Engineer: An arginine at the end of a helix, with exposed phenylalanines nearby, marks the site on our target, a putative quinol monooxygenase from Actinomycetes. The binder is an antibody Fv, numbered sequentially along each chain.

The target: MPELAIWATLKVLPGQQEAAEKFFAFSREVLDSEPGTTSFFAVKIDDETYGIFDTFTDEEALKAHIDGPSGKEAVAGRVGTIFVGPPVITNSVVIERGSEGLRS

The starting design: VH: QVQLQESGPGLVAPSQSLSITCTVSGFLMFFYILNWVRQPPGKGLEWLGMIDYDGNAAYNSALKSRLSISKDNSKSQVFLKMNSLHTDDTARYYCARLYDASLDYWGQGTTVTVSS VL: DIVLTQSPASLSASVGETVTITCRASGNGENLLAWYQQKQGKSPQLLVYYASKLADGVPSRFSGSGSGTQYSLKINSLQPDDFGSYYCQHVYKKVLTFGGGTKLEIK

Predicted complex (target, then binder):
Amino acid sequence: MPELAIWATLKVLPGQQEAAEKFFAFSREVLDSEPGTTSFFAVKIDDETYGIFDTFTDEEALKAHIDGPSGKEAVAGRVGTIFVGPPVITNSVVIERGSEGLRS
Amino acid sequence: QVQLQESGPGLVAPSQSLSITCTVSGFLMFFYILNWVRQPPGKGLEWLGMIDYDGNAAYNSALKSRLSISKDNSKSQVFLKMNSLHTDDTARYYCARLYDASLDYWGQGTTVTVSS
Amino acid sequence: DIVLTQSPASLSASVGETVTITCRASGNGENLLAWYQQKQGKSPQLLVYYASKLADGVPSRFSGSGSGTQYSLKINSLQPDDFGSYYCQHVYKKVLTFGGGTKLEIK
């Protein structure tokens, strides 16, 4: 079965960049125990915008993440305090991963 | 289902301290910002403070010298402490969850009367 | 900190009437304004979030509008159950603020 992914973009409130990055680090720690989430990337796109790229073993894992506490609920809980609004999410399918030396 | 429930002392003497506990269930508390709000009899809502996943709290600036908010994620509890009570601190005290920039779930509140 | 000025402070109306309550923010609210209904002796209940989105289970006769510094809650065709107090609320970074409230009474 193909690995599934999400792209999420998030806009942060002025001066809340450090708070957002700290929250993403916390979210990564929580994800360590989430079954079916295989990769997590948090990236800074610019001073106002961050991106999250997650990968999942199947559709059940993807839905559990999005609807769970570490997905859109975590961001929605911090709209107004860290984020400008809810994430913009795009679902996708992984068609290629990096070189074989990056896998186990 | 999401539930929040406040438990407090009821009657407290002036100059003493108030301690209230909010116990939550139906959601993973450490992912949400929890808020304390009070309402004196016949008056409006007054925000007291909030606490996030990392235990850092923010307070109503007019009251912050007397307030302390803390939590125990393992017990799903948030705590409010207020020192140096006055009779004006008589109110119903609520805890509430922040979601979508709003307080979507509230406890039923606990009444605290400050009287000699 | 943003100050929310709610008007009117009290309002009398009859069943079937339409009423509007306003909330003015001292600075741009980013449309992160919420409205609550509180019936006597009960906890507040969320009606509207993000200025105009209805919370689950709220009747469509309630509507929120506004942006920037000016926001309104409109209640069409008042029902007996709509009488009570109404509050607006805003959150920005580490501060959450309520309006002073509007008491809606039956005429």

Analyst: Every structure and outcome here is a computed prediction, plausible but unverified by measurement. That arginine is the target's Arg78, initially paired with VH Asp52. VH also covers Phe23, Phe26, Pro69 and Glu73, while VL meets the loops around Leu13 and Gly80. I label binder residues VH or VL and call the best design so far the parent.

Engineer: Does VH Phe31→Leu + VH Asp100→Ser weaken or strengthen predicted binding?

Analyst: Neither; it's steady, so the parent stays. VH Leu31 loses the target's Phe26, Val30 and Ser70 but keeps Pro69 and the backbone hydrogen bond to Arg78. VH Ser100 still bonds to Ala76 backbone to backbone, which needs no particular side chain.

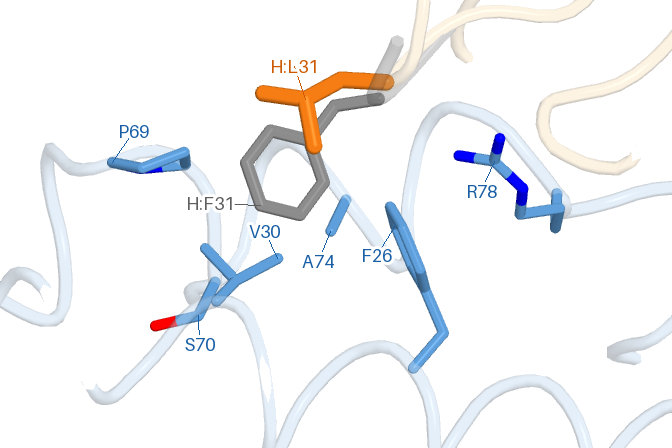
VH Phe31→Leu near the target's Phe26, Pro69 and Arg78, with the old side chain gray, the new one orange and target residues blue. Dashes in these pictures mark polar contacts in a single prediction; the discussion ignores those that don't recur across predictions.

Engineer: Tell me whether VH Ile33→Lys + VH Leu98→Tyr leaves modelled binding better or worse.

Analyst: Far worse. VH Ile33 rests against the target's Thr81, and VH Leu98 grazes Gly77 and Thr81, but the variant cannot be placed reliably at all. Added charge and bulk may overcrowd this spot, though neither change is isolated.

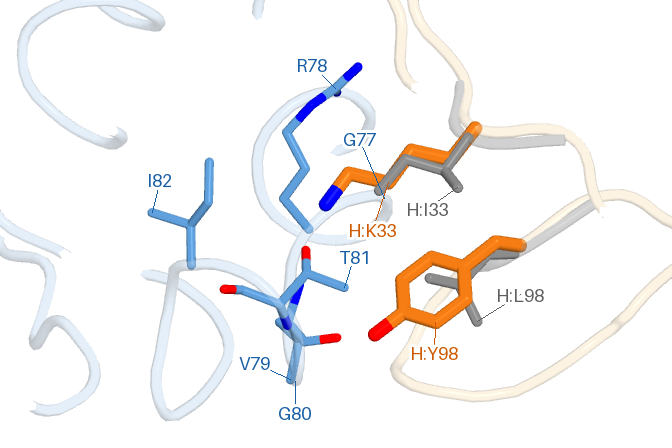
VH Ile33→Lys + VH Leu98→Tyr, overlaid on the parent's pose near the target's Gly77 and Thr81.

Engineer: Is the VH Phe31→Ile variant predicted to bind less well than the parent?

Analyst: No, better, and it becomes the parent. VH Ile31 gives up the target's Phe26, Val30 and Ser70, keeps Pro69 and the Arg78 bond, and reaches Ala74. VH Phe30 now touches Pro69 too. A compact side chain branching near the backbone seems to fit better than the ring.

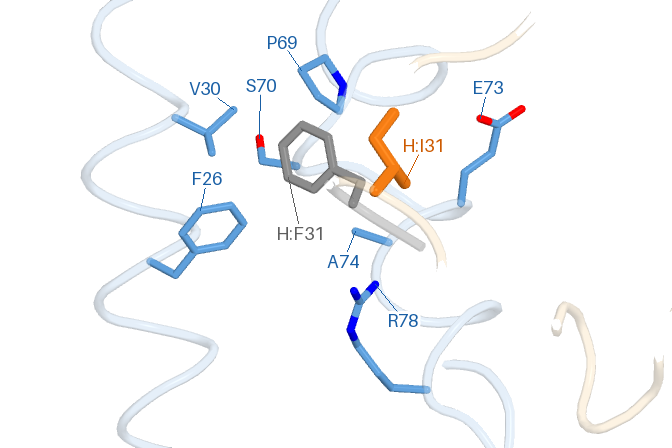
VH Phe31→Ile among the target's Phe26, Pro69, Ala74 and Arg78.

Engineer: Does VH Ile31→Gln + VH Tyr99→Leu weaken or strengthen computed binding?

Analyst: Neither, and the parent stays. VH Gln31 trades the target's Ala74 and Arg78 for a hydrogen bond to Pro69's backbone, while VH Leu99 still covers Glu73 and Ala76. VH Phe30 loses its contacts and VH Asp52 its salt bridge, but VH Asp54 pairs with Lys22 and VH Tyr53 engages Gly77 and Arg78. These exchanges apparently cancel.

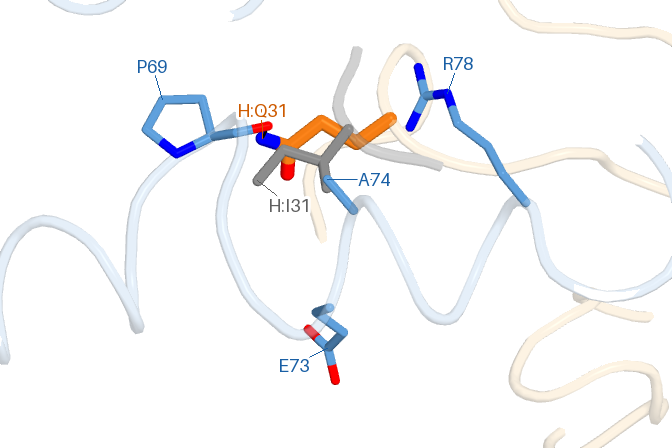
VH Ile31→Gln beside the target's Pro69, Ala74 and Arg78.

Engineer: Tell me whether VH Phe30→Tyr + VH Tyr99→Trp should bind better or worse.

Analyst: Much worse, by prediction. VH Tyr30 keeps the target's Phe26 and gains a backbone bond to Arg78 but loses Pro69. VH Trp99 keeps Ala76 but loses Glu73. Either enlarged side chain might sit poorly against the helices.

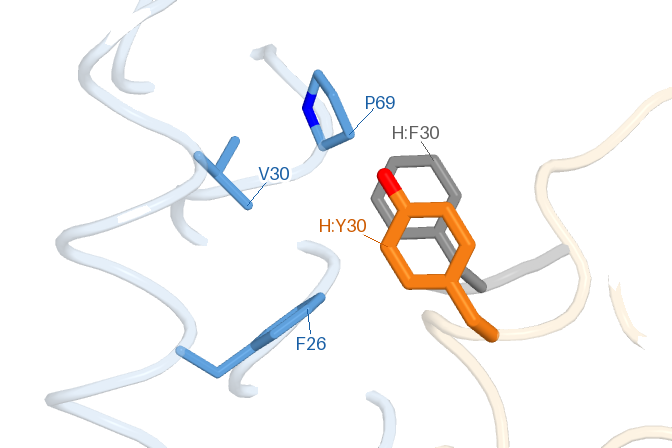
VH Phe30→Tyr near the target's Phe26, Val30 and Pro69.

Engineer: Is the VH Gly55→Asp + VH Asn56→Ser variant expected to bind less well?

Analyst: No, better, so both changes carry forward. Neither position touches the target steadily, before or after. Elsewhere, VH Phe30 gains a backbone bond to Arg78, and VH Tyr53 bonds to Phe23's backbone. Replacing a flexible glycine may settle the loop, but direct contacts don't explain the gain.

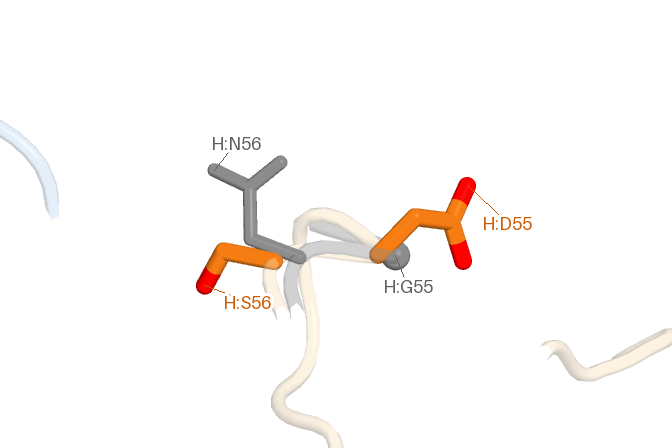
VH Gly55→Asp + VH Asn56→Ser, with no target residue close enough to draw.

Engineer: Does VH Tyr32→Asn + VL Leu32→Tyr weaken or strengthen predicted binding?

Analyst: Strengthens, giving a new parent. VH Asn32 keeps the hydrogen bond to the target's Glu73, and VH Arg97 now forms a salt bridge there, perhaps given room by the smaller neighbor. VL Leu32 only brushed the target; the tyrosine lies against Leu13, Gly80 and Val84 and bonds to Val84's backbone. VH Ile31 adds Phe23 and Phe26, although the bonds just gained by VH Phe30 and VH Tyr53 disappear and VH Ile33 leaves Thr81. I can't divide the credit here.

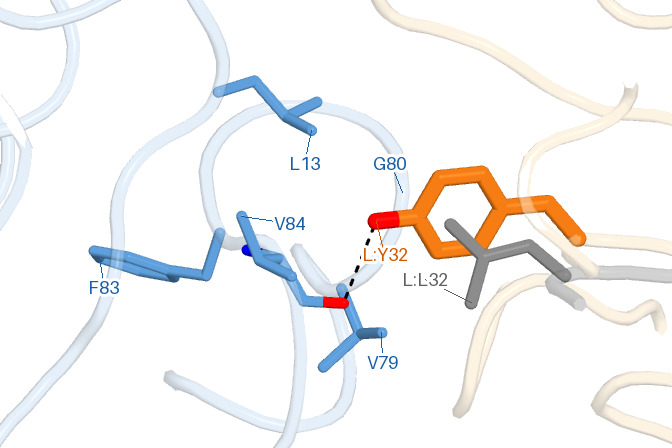
VL Leu32→Tyr beside the target's Leu13, Gly80 and Val84.

Engineer: Tell me whether VH Ile33→Thr leaves modelled binding better or worse.

Analyst: Neither; it looks about equal, and isoleucine stays. VH Ile33 now leans on the target's Arg78. Threonine instead bonds to Gly77's backbone, while VH Tyr53 takes up contact with Arg78. A small branched residue seems enough, polar or not.

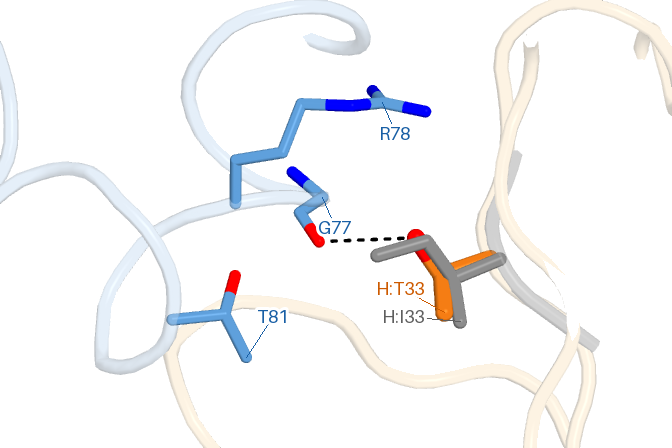
VH Ile33→Thr near the target's Gly77, Arg78 and Thr81.

Engineer: Is the VH Asn32→Lys + VL Lys93→Thr variant predicted to bind less well?

Analyst: Yes, less well. VH Lys32 forms a salt bridge with the target's Glu73, but VH Arg97 loses its own, so the charges may compete. VH Ile31 loses Phe23 and Phe26. The shorter VL Thr93 keeps Gln16 and the backbone bond to Gly80 but no longer reaches Leu13 or Pro14. Either change could be responsible.

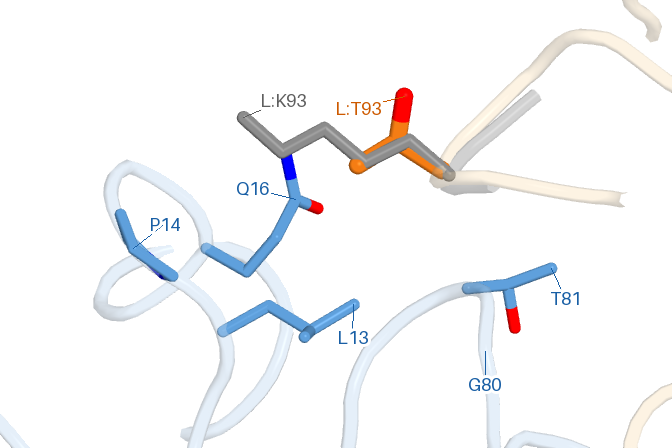
VL Lys93→Thr near the target's Leu13, Pro14, Gln16 and Gly80.

Engineer: Does VH Arg97→His weaken or strengthen computed binding?

Analyst: Weakens. The salt bridge to the target's Glu73 vanishes, histidine finds no lasting contact, and VH Asn32 sits less closely against Glu73. Shorter and mostly uncharged, histidine probably cannot replace arginine's reach and charge.

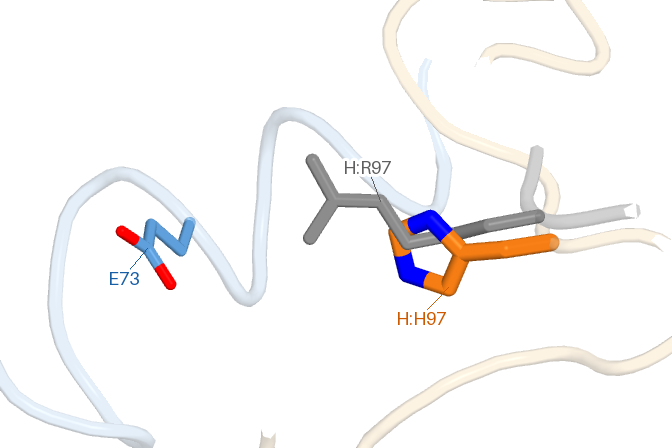
VH Arg97→His opposite the target's Glu73.

Engineer: Tell me whether VL Tyr92→Met + VL Lys93→Tyr leaves predicted binding better or worse.

Analyst: Neither, so the parent remains. VL Met92 only skims the target's Leu13, where the ring sat. VL Tyr93 reproduces the lysine's contacts with Leu13 and Gln16 and its bonds to the Pro14 and Gly80 backbones. That suggests reach matters more than charge there.

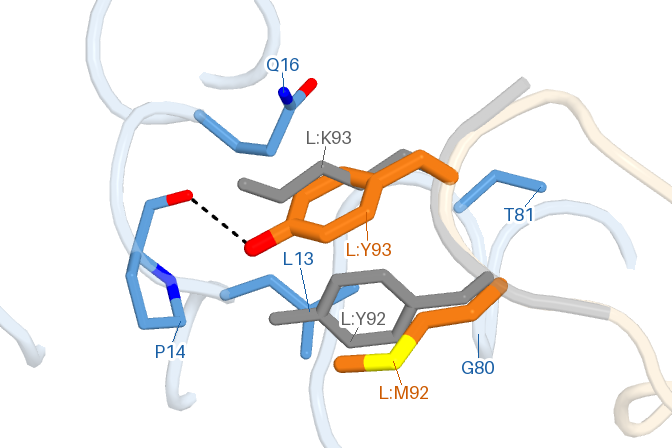
VL Tyr92→Met + VL Lys93→Tyr beside the target's Leu13, Pro14, Gln16 and Gly80.

Engineer: Is the VH Arg97→Glu variant expected to bind less well?

Analyst: Yes, less well. The salt bridge goes, and VH Asn32 also lets go of the target's Glu73, although VH Tyr99 gains a hydrogen bond to it. VH Ile31 loses Phe23. Like charges may repel, but histidine falls short too, so losing arginine's pairing is the likelier common cause.

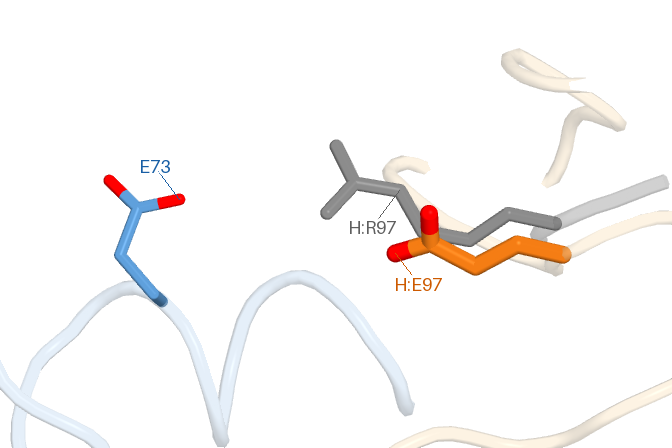
VH Arg97→Glu opposite the target's Glu73.

Engineer: Does VH Ile31→Tyr + VH Tyr53→Gln weaken or strengthen modelled binding?

Analyst: Weakens it greatly. VH Tyr31 gains the target's Val30 but loses Phe23 and Ala74. VH Gln53 keeps Phe26 and bonds to Arg78, yet also leaves Phe23. VH Asn32 loses Glu73, and VH Phe30 loses Pro69. Uncovering the hydrophobic Phe23 plausibly contributes, though I can't blame either change alone.

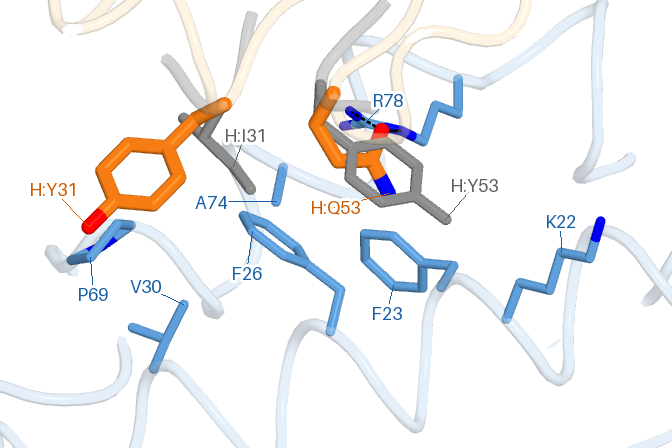
VH Ile31→Tyr + VH Tyr53→Gln around the target's Phe23, Phe26, Pro69 and Arg78.

Engineer: Tell me whether VL Tyr32→Ile leaves computed binding better or worse.

Analyst: Neither; it's about level, and tyrosine stays. Isoleucine loses the target's Leu13 and the Val84 bond, merely brushing Gly80 and Val84, while VL Tyr50 picks up Pro86. The tyrosine's contacts look dispensable, hinting that its earlier partner, VH Tyr32→Asn, supplies more of their joint gain.

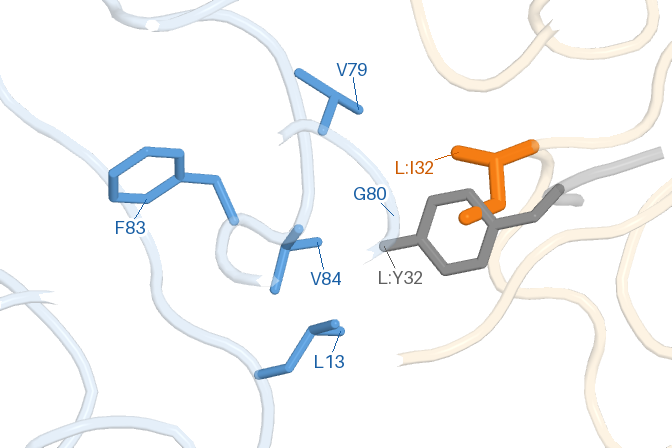
VL Tyr32→Ile beside the target's Leu13, Gly80 and Val84.

Engineer: Is the VH Asp54→Val + VH Arg97→Gln variant predicted to bind less well?

Analyst: Yes, far less well. VH Val54 swaps a salt bridge with the target's Lys22 for contact with Phe23 and Phe26, which VH Ile31 loses. VH Asp55 takes over Lys22, but VH Gln97 cannot hold Glu73, and VH Asn32's bond there breaks. Losing the arginine already costs by itself; the valine may deepen the drop.

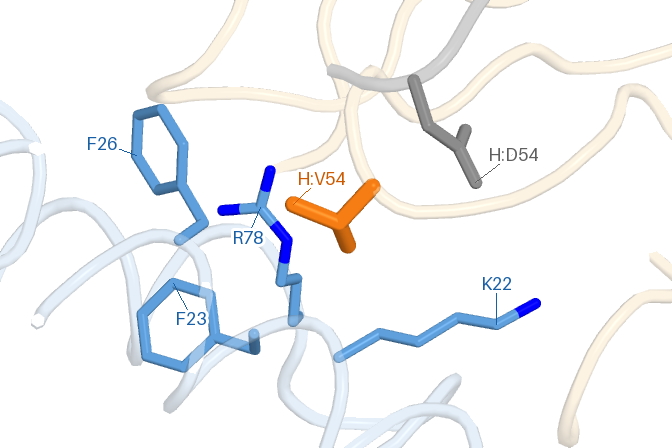
VH Asp54→Val near the target's Lys22, Phe23 and Phe26.

Engineer: Does VH Asp52→Glu + VH Asp100→Leu weaken or strengthen expected binding?

Analyst: Neither, and the parent is kept. VH Glu52 preserves the salt bridge with the target's Arg78, so either acid seems to serve. VH Leu100 keeps the backbone bond to Ala76 and also nestles against it, while VL Tyr32 sits less closely against Val84.

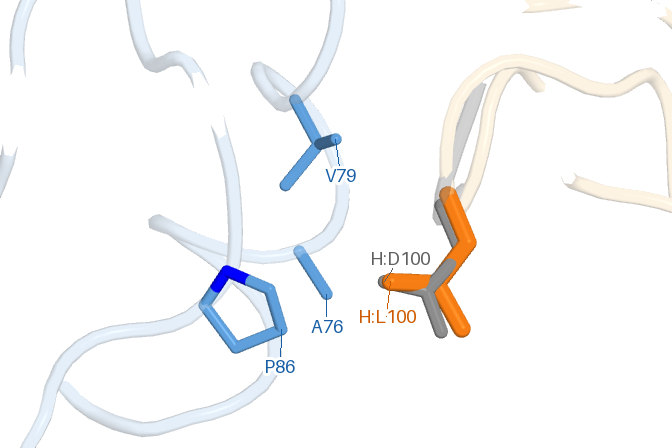
VH Asp100→Leu near the target's Ala76, Val79 and Pro86.

Engineer: Tell me whether VH Ile31→Leu + VL Tyr32→Ile leaves predicted binding better or worse.

Analyst: Worse. VH Leu31 keeps the target's Phe26, Pro69 and Arg78 but loses Phe23 and Ala74, and VH Phe30 slips off Pro69. VL Ile32 again makes only glancing contact. Since that change is neutral alone, the leucine is the likely cause: it has isoleucine's size but branches farther out.

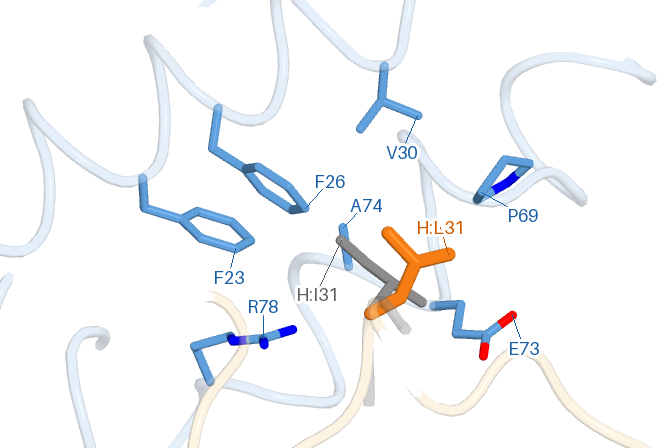
VH Ile31→Leu among the target's Phe23, Phe26, Pro69 and Ala74.

Engineer: Which design is best overall?

Analyst: The one carrying VH Phe31→Ile + VH Tyr32→Asn + VH Gly55→Asp + VH Asn56→Ser + VL Leu32→Tyr. It is predicted to bind far better than the start, with a confidently modelled interface.

Its sequence: VH: QVQLQESGPGLVAPSQSLSITCTVSGFLMFINILNWVRQPPGKGLEWLGMIDYDDSAAYNSALKSRLSISKDNSKSQVFLKMNSLHTDDTARYYCARLYDASLDYWGQGTTVTVSS VL: DIVLTQSPASLSASVGETVTITCRASGNGENYLAWYQQKQGKSPQLLVYYASKLADGVPSRFSGSGSGTQYSLKINSLQPDDFGSYYCQHVYKKVLTFGGGTKLEIK

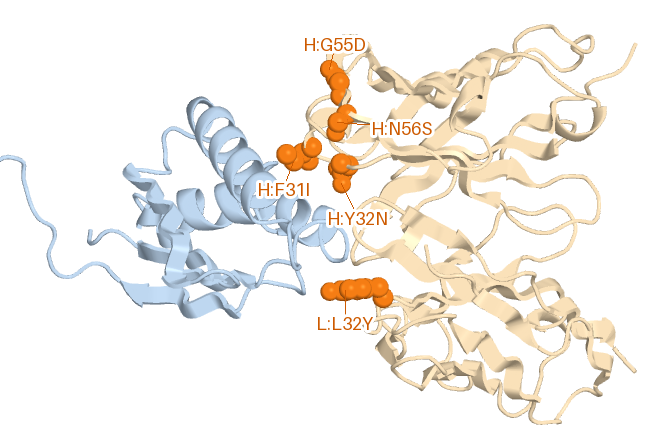
The whole final complex, with the target pale blue, the binder pale orange and side chains that differ from the start as orange spheres.

Engineer: What does this target want from a binder?

Analyst: The predictions favor hydrophobic cover for its Phe23, Phe26, Pro69 and Ala74, supplied by isoleucine at VH 31 with VH Phe30 and VH Tyr53. Opposite charges flank that patch: VH Arg97, assisted by a small VH Asn32, for Glu73, an acid at VH 52 for Arg78, and VH Asp54 for Lys22. They also favor VH Asp55 with VH Ser56, apparently indirectly. VH 100 and VL 32 are tolerant, and lysine or tyrosine seems to serve at VL 93.

They disfavor replacing VH Arg97 or putting leucine or a ring at VH 31. On the weaker evidence of paired changes, they also warn against lysine at VH 32 or 33, extra bulk at VH 30, 98 or 99, valine at VH 54, a short residue at VL 93 and losing the ring at VH 53.